Target, an HTH arsR-type domain-containing protein: MTTATPAAGSRDLPHPVREDIRLEAVLHALSDPMRLQIVRELAAERTELTCSQFVLPVTKSTSTHHFRVLREAGVIRQCYRGTAKMNGLRRDDLDDLFPGLLDALLAAAARQAARLGG

Starting minibinder: GPQELAYLAEMKDLERQEDIVSAKMHATKRQMEEGGDPEALGARMDALVARMDELEGMYERAEKAKNAL

Here is the predicted structure of the unmutated complex.
Amino acid sequence: MTTATPAAGSRDLPHPVREDIRLEAVLHALSDPMRLQIVRELAAERTELTCSQFVLPVTKSTSTHHFRVLREAGVIRQCYRGTAKMNGLRRDDLDDLFPGLLDALLAAAARQAARLGG
Amino acid sequence: GPQELAYLAEMKDLERQEDIVSAKMHATKRQMEEGGDPEALGARMDALVARMDELEGMYERAEKAKNAL
Repeated sequence: MTTATPAAGSRDLPHPVREDIRLEAVLHALSDPMRLQIVRELAAERTELTCSQFVLPVTKSTSTHHFRVLREAGVIRQCYRGTAKMNGLRRDDLDDLFPGLLDALLAAAARQAARLGG
Repeated sequence: GPQELAYLAEMKDLERQEDIVSAKMHATKRQMEEGGDPEALGARMDALVARMDELEGMYERAEKAKNAL
């Protein structure tokens, strides 16, 4: 038995169940450059990250807003592990509902960044 | 302007409330690490997490209200 310590004390914040995730909500959530950057960083790290591990040039209240928009659209999940709020990409849910969408969007974002210098 | 000052005061108060909840979460975690009752302390952590999420929702509603002006 491989036992990662169960996430005793891991507490999910409310997010839509997989069946309630809507394509238009996902696309809306990803149409902002800060939220797209958050998703790119989560995809690159392939792990959960705290909010402070992102480099975002915005206030705390603005970054809190961006994470909540992503969570409520079903793009990320947020949970507390102890006192740390962790953010993770809901890749399995998104890939199941919208095969190829996330990978294509991330590839397009990388091509855009190379073209525009950003 | 007066509307921006009221918004900033509300944001500062919400931040203060978050700091209080965070401190209680840290205290609760320390009690768990010290061998406290896991059922009672787990329930307390659940409530504190829910309160933190509620406070973050208040940030969202306040920011939307300001931006609608």

Every structure and binding effect described here is computed, not measured.

## Design 1: M25T

The starting binder is our first baseline. Its Met25, in helix 1, rests against target Tyr80 and Thr83. What does the mutation M25T do?

Prediction: A loss, so Met25 stays. No reliable pose emerges, but threonine is probably too short to cover the same surface.

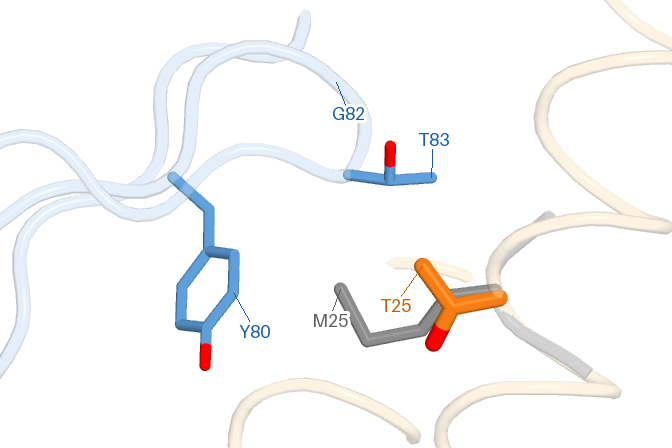
M25T overlaid on the baseline pose, with the old side chain gray, the new one orange, and target Tyr80, Gly82 and Thr83 blue. These views use one predicted model apiece and draw its polar contacts as dashes; the description keeps to bonds found in a majority of the models.

## Design 2: K29Q

One turn along, binder Lys29 touches target Thr83. How does neutral glutamine compare?

Prediction: K29Q is expected to be a stronger binder and becomes the baseline. Gln29 keeps the same contact, so the benefit may come from removing the positive charge.

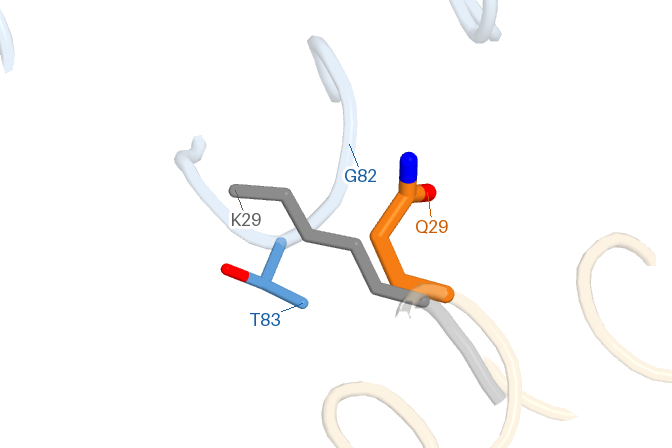
K29Q beside target Gly82 and Thr83.

## Design 3: D53Q

In helix 2, binder Asp53 forms salt bridges with target Arg68 and Arg71, makes a backbone hydrogen bond with Arg68, and touches Leu13. What happens with glutamine?

Prediction: A large loss, and Asp53 stays. The binder cannot be placed with confidence. Losing the salt bridges may contribute, but the cause is uncertain.

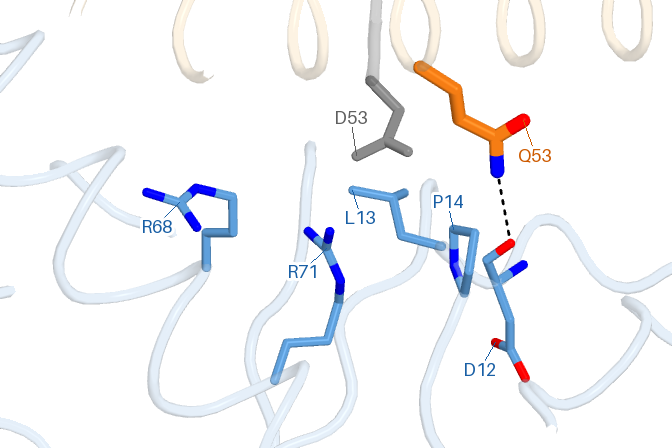
D53Q with target Leu13, Arg68 and Arg71.

## Design 4: D53L

What if hydrophobic leucine replaces that same arginine-paired aspartate?

Prediction: Little change, and the baseline stands. Leu53 meets target Pro14, while binder Glu56 trades target Lys85 for Arg71 and Arg68, and binder Glu60 loses its salt bridge to Arg68. New packing and rearranged charge pairs may compensate for the missing aspartate.

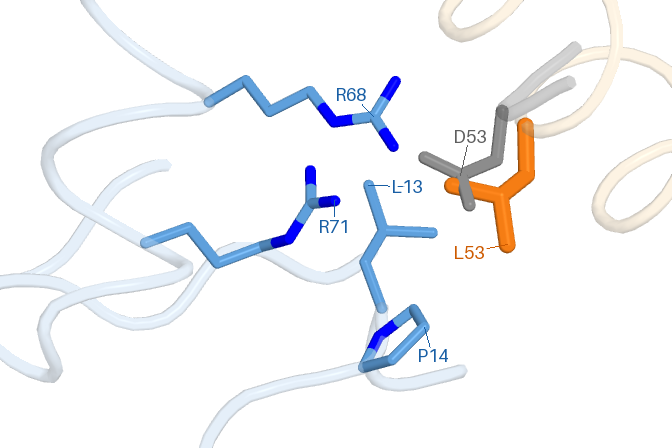
D53L among target Leu13, Pro14, Arg68 and Arg71.

## Design 5: Q29R

Binder Gln29 lies against target Thr83. How does arginine fare there?

Prediction: This design is expected to be a weaker binder, so Gln29 remains. Its pose is uncertain, but both lysine and arginine trail glutamine, suggesting that long, positive side chains suit this spot poorly.

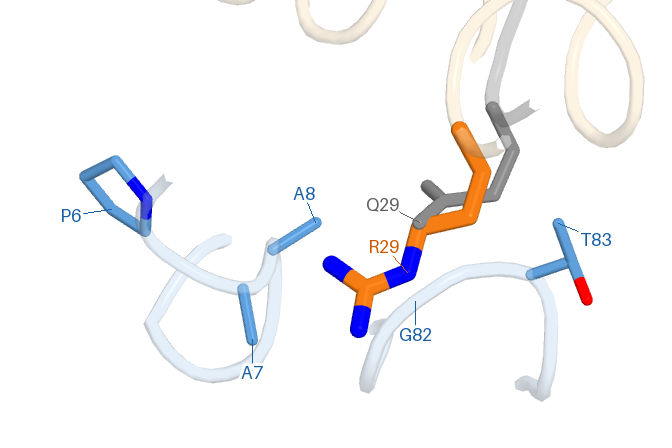
Q29R with target Pro6, Ala7, Ala8, Gly82 and Thr83.

## Design 6: E60Q

Binder Glu60, in helix 2, touches target His65 and pairs with Arg68, but also sits near the target's negative Glu72. What follows from neutralizing it with glutamine?

Prediction: No real difference, so the mutation is set aside. Gln60 leans on Arg68. Relief from repulsion may offset the lost salt bridge.

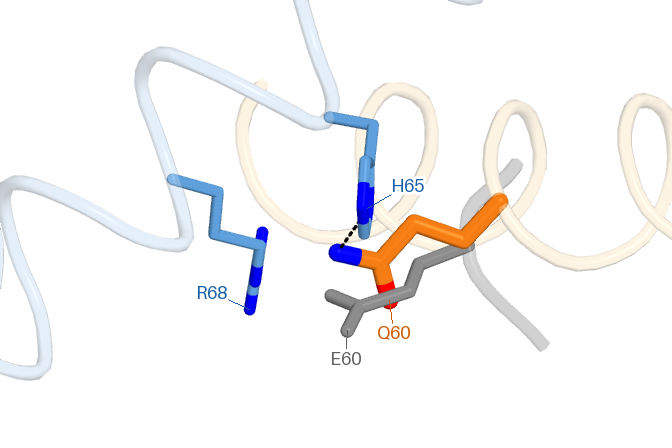
E60Q beside target His65 and Arg68.

## Design 7: M25G

What if binder Met25, which lies across target Tyr80 and Thr83, becomes glycine?

Prediction: A much weaker binder is expected, and Met25 is kept. There is no dependable pose. Glycine probably gives up more packing than threonine, and its flexibility may also loosen the helix.

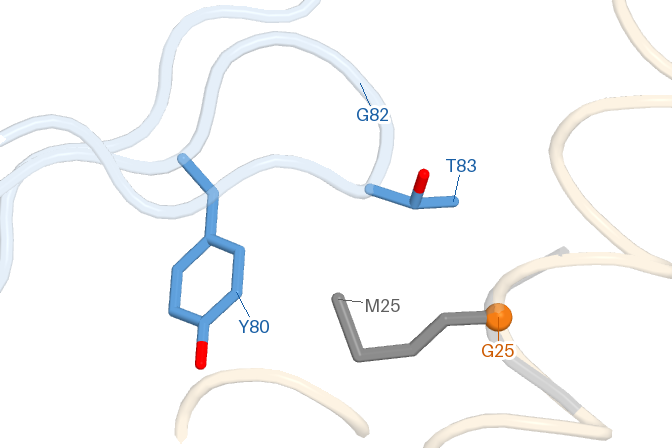
M25G overlaid on the baseline pose, near target Tyr80, Gly82 and Thr83.

## Design 8: G42E

Binder Gly42, early in helix 2, hydrogen-bonds through its backbone to target Arg11. What does adding a glutamate side chain do?

Prediction: Binding is about the same, and Gly42 stays. Glu42 keeps the backbone bond and adds a salt bridge to Arg11. That pairing may only just repay the cost of shedding water and fixing a flexible side chain.

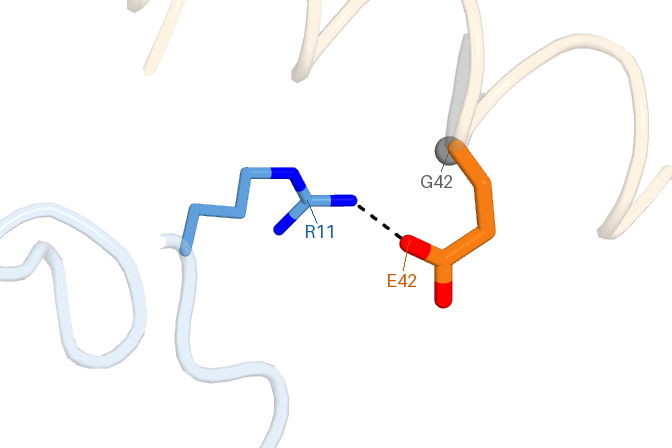
G42E beside target Arg11.

## Design 9: V49W

Binder Val49, in helix 2, sits against target Tyr80. How does tryptophan do next to that ring?

Prediction: A large loss, leaving Val49 in place. No trustworthy pose is found, possibly because the bulky indole cannot fit where valine does.

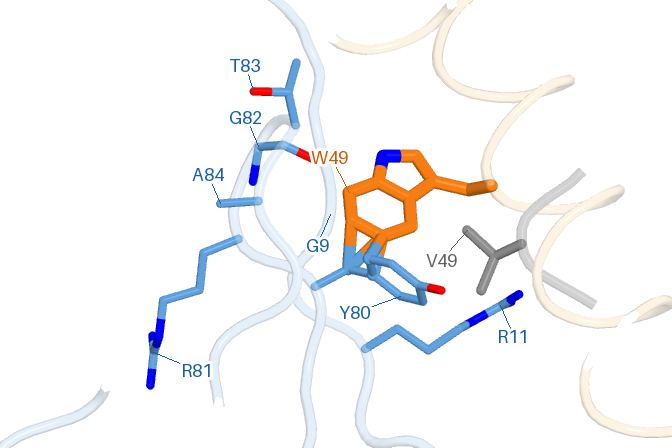
V49W with target Arg11, Tyr80 and nearby residues.

## Design 10: E60S

Binder Glu60 still contacts target His65 and Arg68, close to Glu72. What happens with serine?

Prediction: E60S is expected to be a much stronger binder and is carried forward. Ser60 hydrogen-bonds to His65. Elsewhere, binder Glu15 gains a hydrogen bond to target Ser61, and binder Glu18 loses its salt bridge to target Lys60. Since glutamine also removes the charge, serine's small size and hydroxyl probably make the difference.

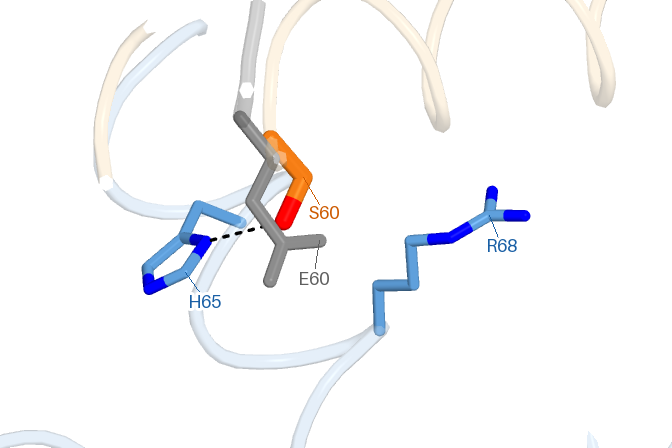
E60S beside target His65 and Arg68.

## Design 11: E63Q

Late in helix 2, binder Glu63 only grazes target Thr62 and His65. How does glutamine compare?

Prediction: Essentially unchanged, so the baseline keeps Glu63. Gln63 hydrogen-bonds to Thr62, perhaps merely replacing an equally good bond to water.

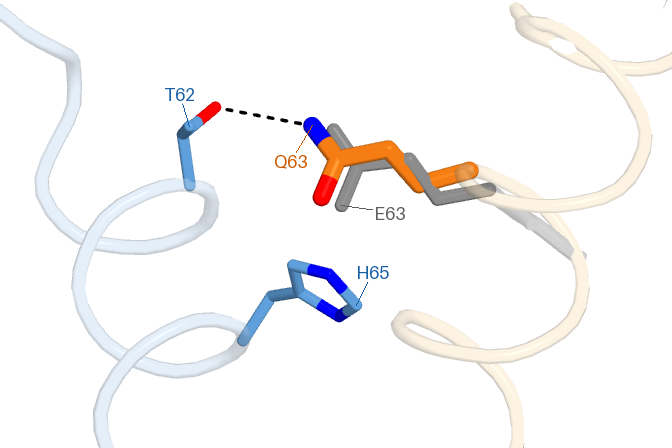
E63Q near target Thr62 and His65.

## Design 12: Y59W

Binder Tyr59, in helix 2, rests on target Ser61. What does the larger ring system of tryptophan do?

Prediction: A gain, and Y59W joins the baseline. Trp59 spans target Ser61, Thr62 and His65, and binder Ser60 now also nestles against His65. Broader coverage of this target helix is the likely reason.

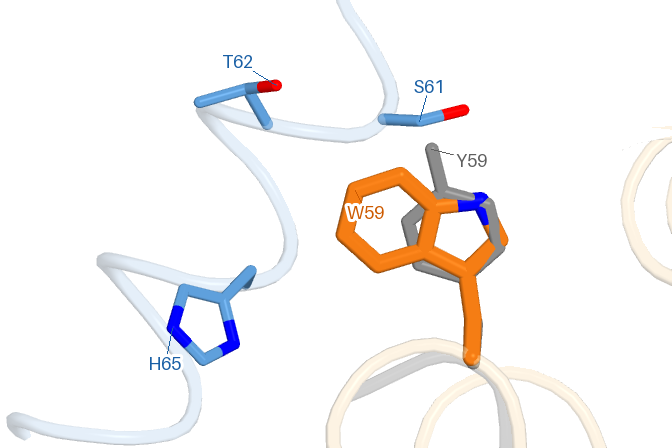
Y59W with target Ser61, Thr62 and His65.

## Design 13: E63Y

In this baseline, binder Glu63 has no lasting contact with the target. What if it becomes tyrosine?

Prediction: A stronger binder is expected, so E63Y is kept. Tyr63 lies against target His65, where its ring probably offers packing that glutamate and glutamine lack.

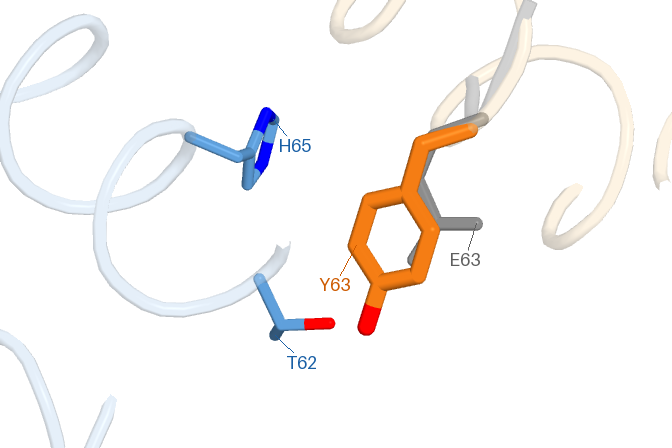
E63Y near target Thr62 and His65.

## Design 14: E56K

Binder Glu56, in helix 2, touches target Thr64 and forms a salt bridge with Lys85 on a target strand. What does reversing its charge do?

Prediction: The expected loss is large, and Glu56 stays. The pose is unresolved, but a lysine here would plausibly be repelled by Lys85 and the target's nearby arginines.

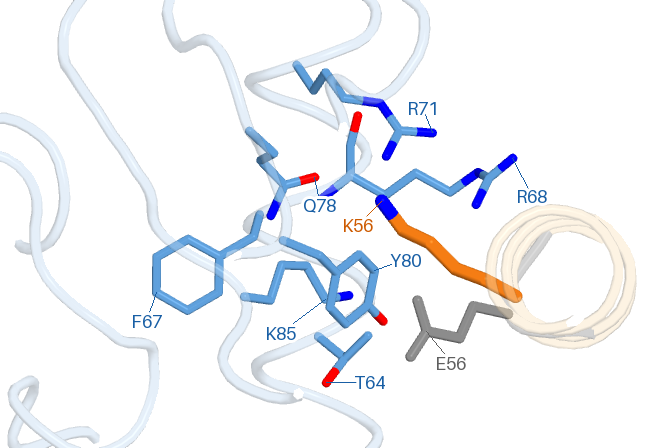
E56K overlaid on the baseline pose, with target Thr64, Arg68, Arg71 and Lys85.

## Design 15: E15N

Binder Glu15, in helix 1, hydrogen-bonds to target Ser61. How does the shorter, neutral asparagine fare?

Prediction: Binding holds level, and the baseline is unchanged. Asn15 also bonds to Ser61, suggesting that this contact needs a polar group but no charge.

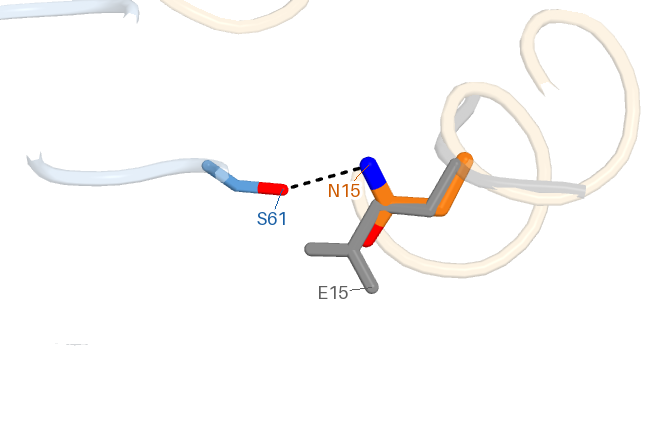
E15N beside target Ser61.

## Design 16: E56D

Binder Glu56 reaches both target Thr64 and Lys85. What happens with aspartate, which has the same charge and one less carbon?

Prediction: E56D is expected to be a weaker binder and is dropped. Asp56 keeps the salt bridge to Lys85 but loses Thr64, so length appears to matter alongside charge.

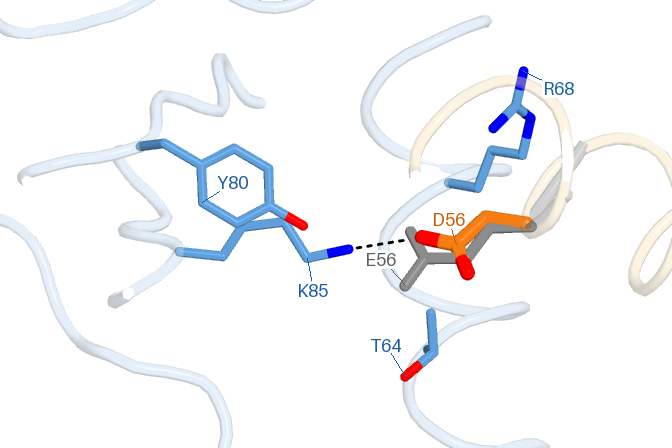
E56D among target Thr64, Arg68, Tyr80 and Lys85.

## Design 17: D53W

Binder Asp53 still touches target Leu13 and pairs with Arg68 and Arg71. What does tryptophan do here?

Prediction: A large loss, so Asp53 remains. Trp53 touches Leu13 and hydrogen-bonds to the backbone of target Asp12, but the binder shifts. Its Glu15 and Glu18 now pair with target Arg68, and its Met52 meets target Tyr80, while hydrogen bonds to target Ser61, Thr83 and Arg11 disappear. The bulky ring seems to force a poorer overall fit.

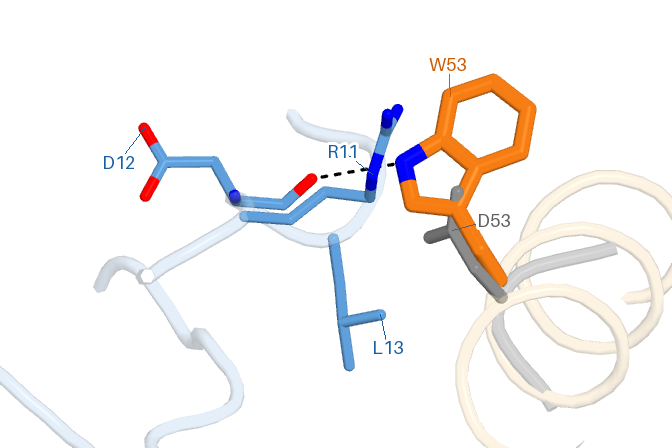
D53W with the old binder overlaid on the new pose, near target Arg11, Asp12 and Leu13.

## What the predictions favor

The best design combines K29Q, Y59W, E60S and E63Y, and is expected to be a much stronger binder than the start.

Final sequence: GPQELAYLAEMKDLERQEDIVSAKMHATQRQMEEGGDPEALGARMDALVARMDELEGMWSRAYKAKNAL

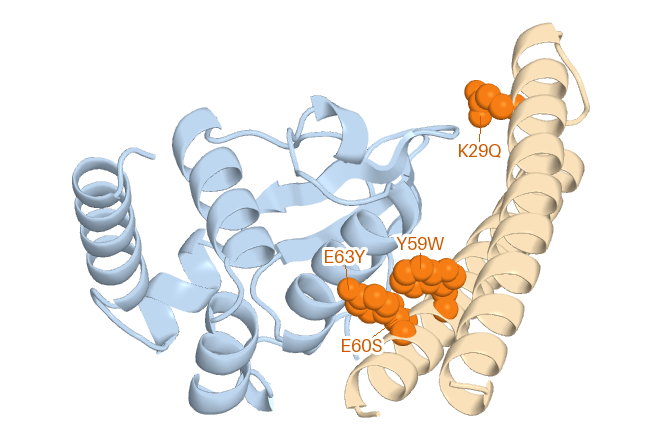
The final complex, with the target pale blue, the binder pale orange and the mutated side chains as orange spheres.

Against target Tyr80 and Thr83, the predictions favor a long hydrophobic methionine at binder position 25, a neutral glutamine at 29 and a compact valine at 49. Along the target helix bearing Ser61, Thr62 and His65, they favor a small serine at binder position 60, flanked by tryptophan at 59 and tyrosine at 63.

The target's positive residues are met by binder acids: Asp46 pairs with Arg11, Asp53 with Arg68 and Arg71, and Glu56 with Lys85. Position 56 does best with glutamate's full reach, while 53 also tolerates leucine. Extra polar contacts at 42 or 63 bring little predicted benefit.

The predictions argue against shortening binder residues 25 or 56, placing a positive charge at 29 or 56, using glutamine at 53, and putting tryptophan at 49 or 53.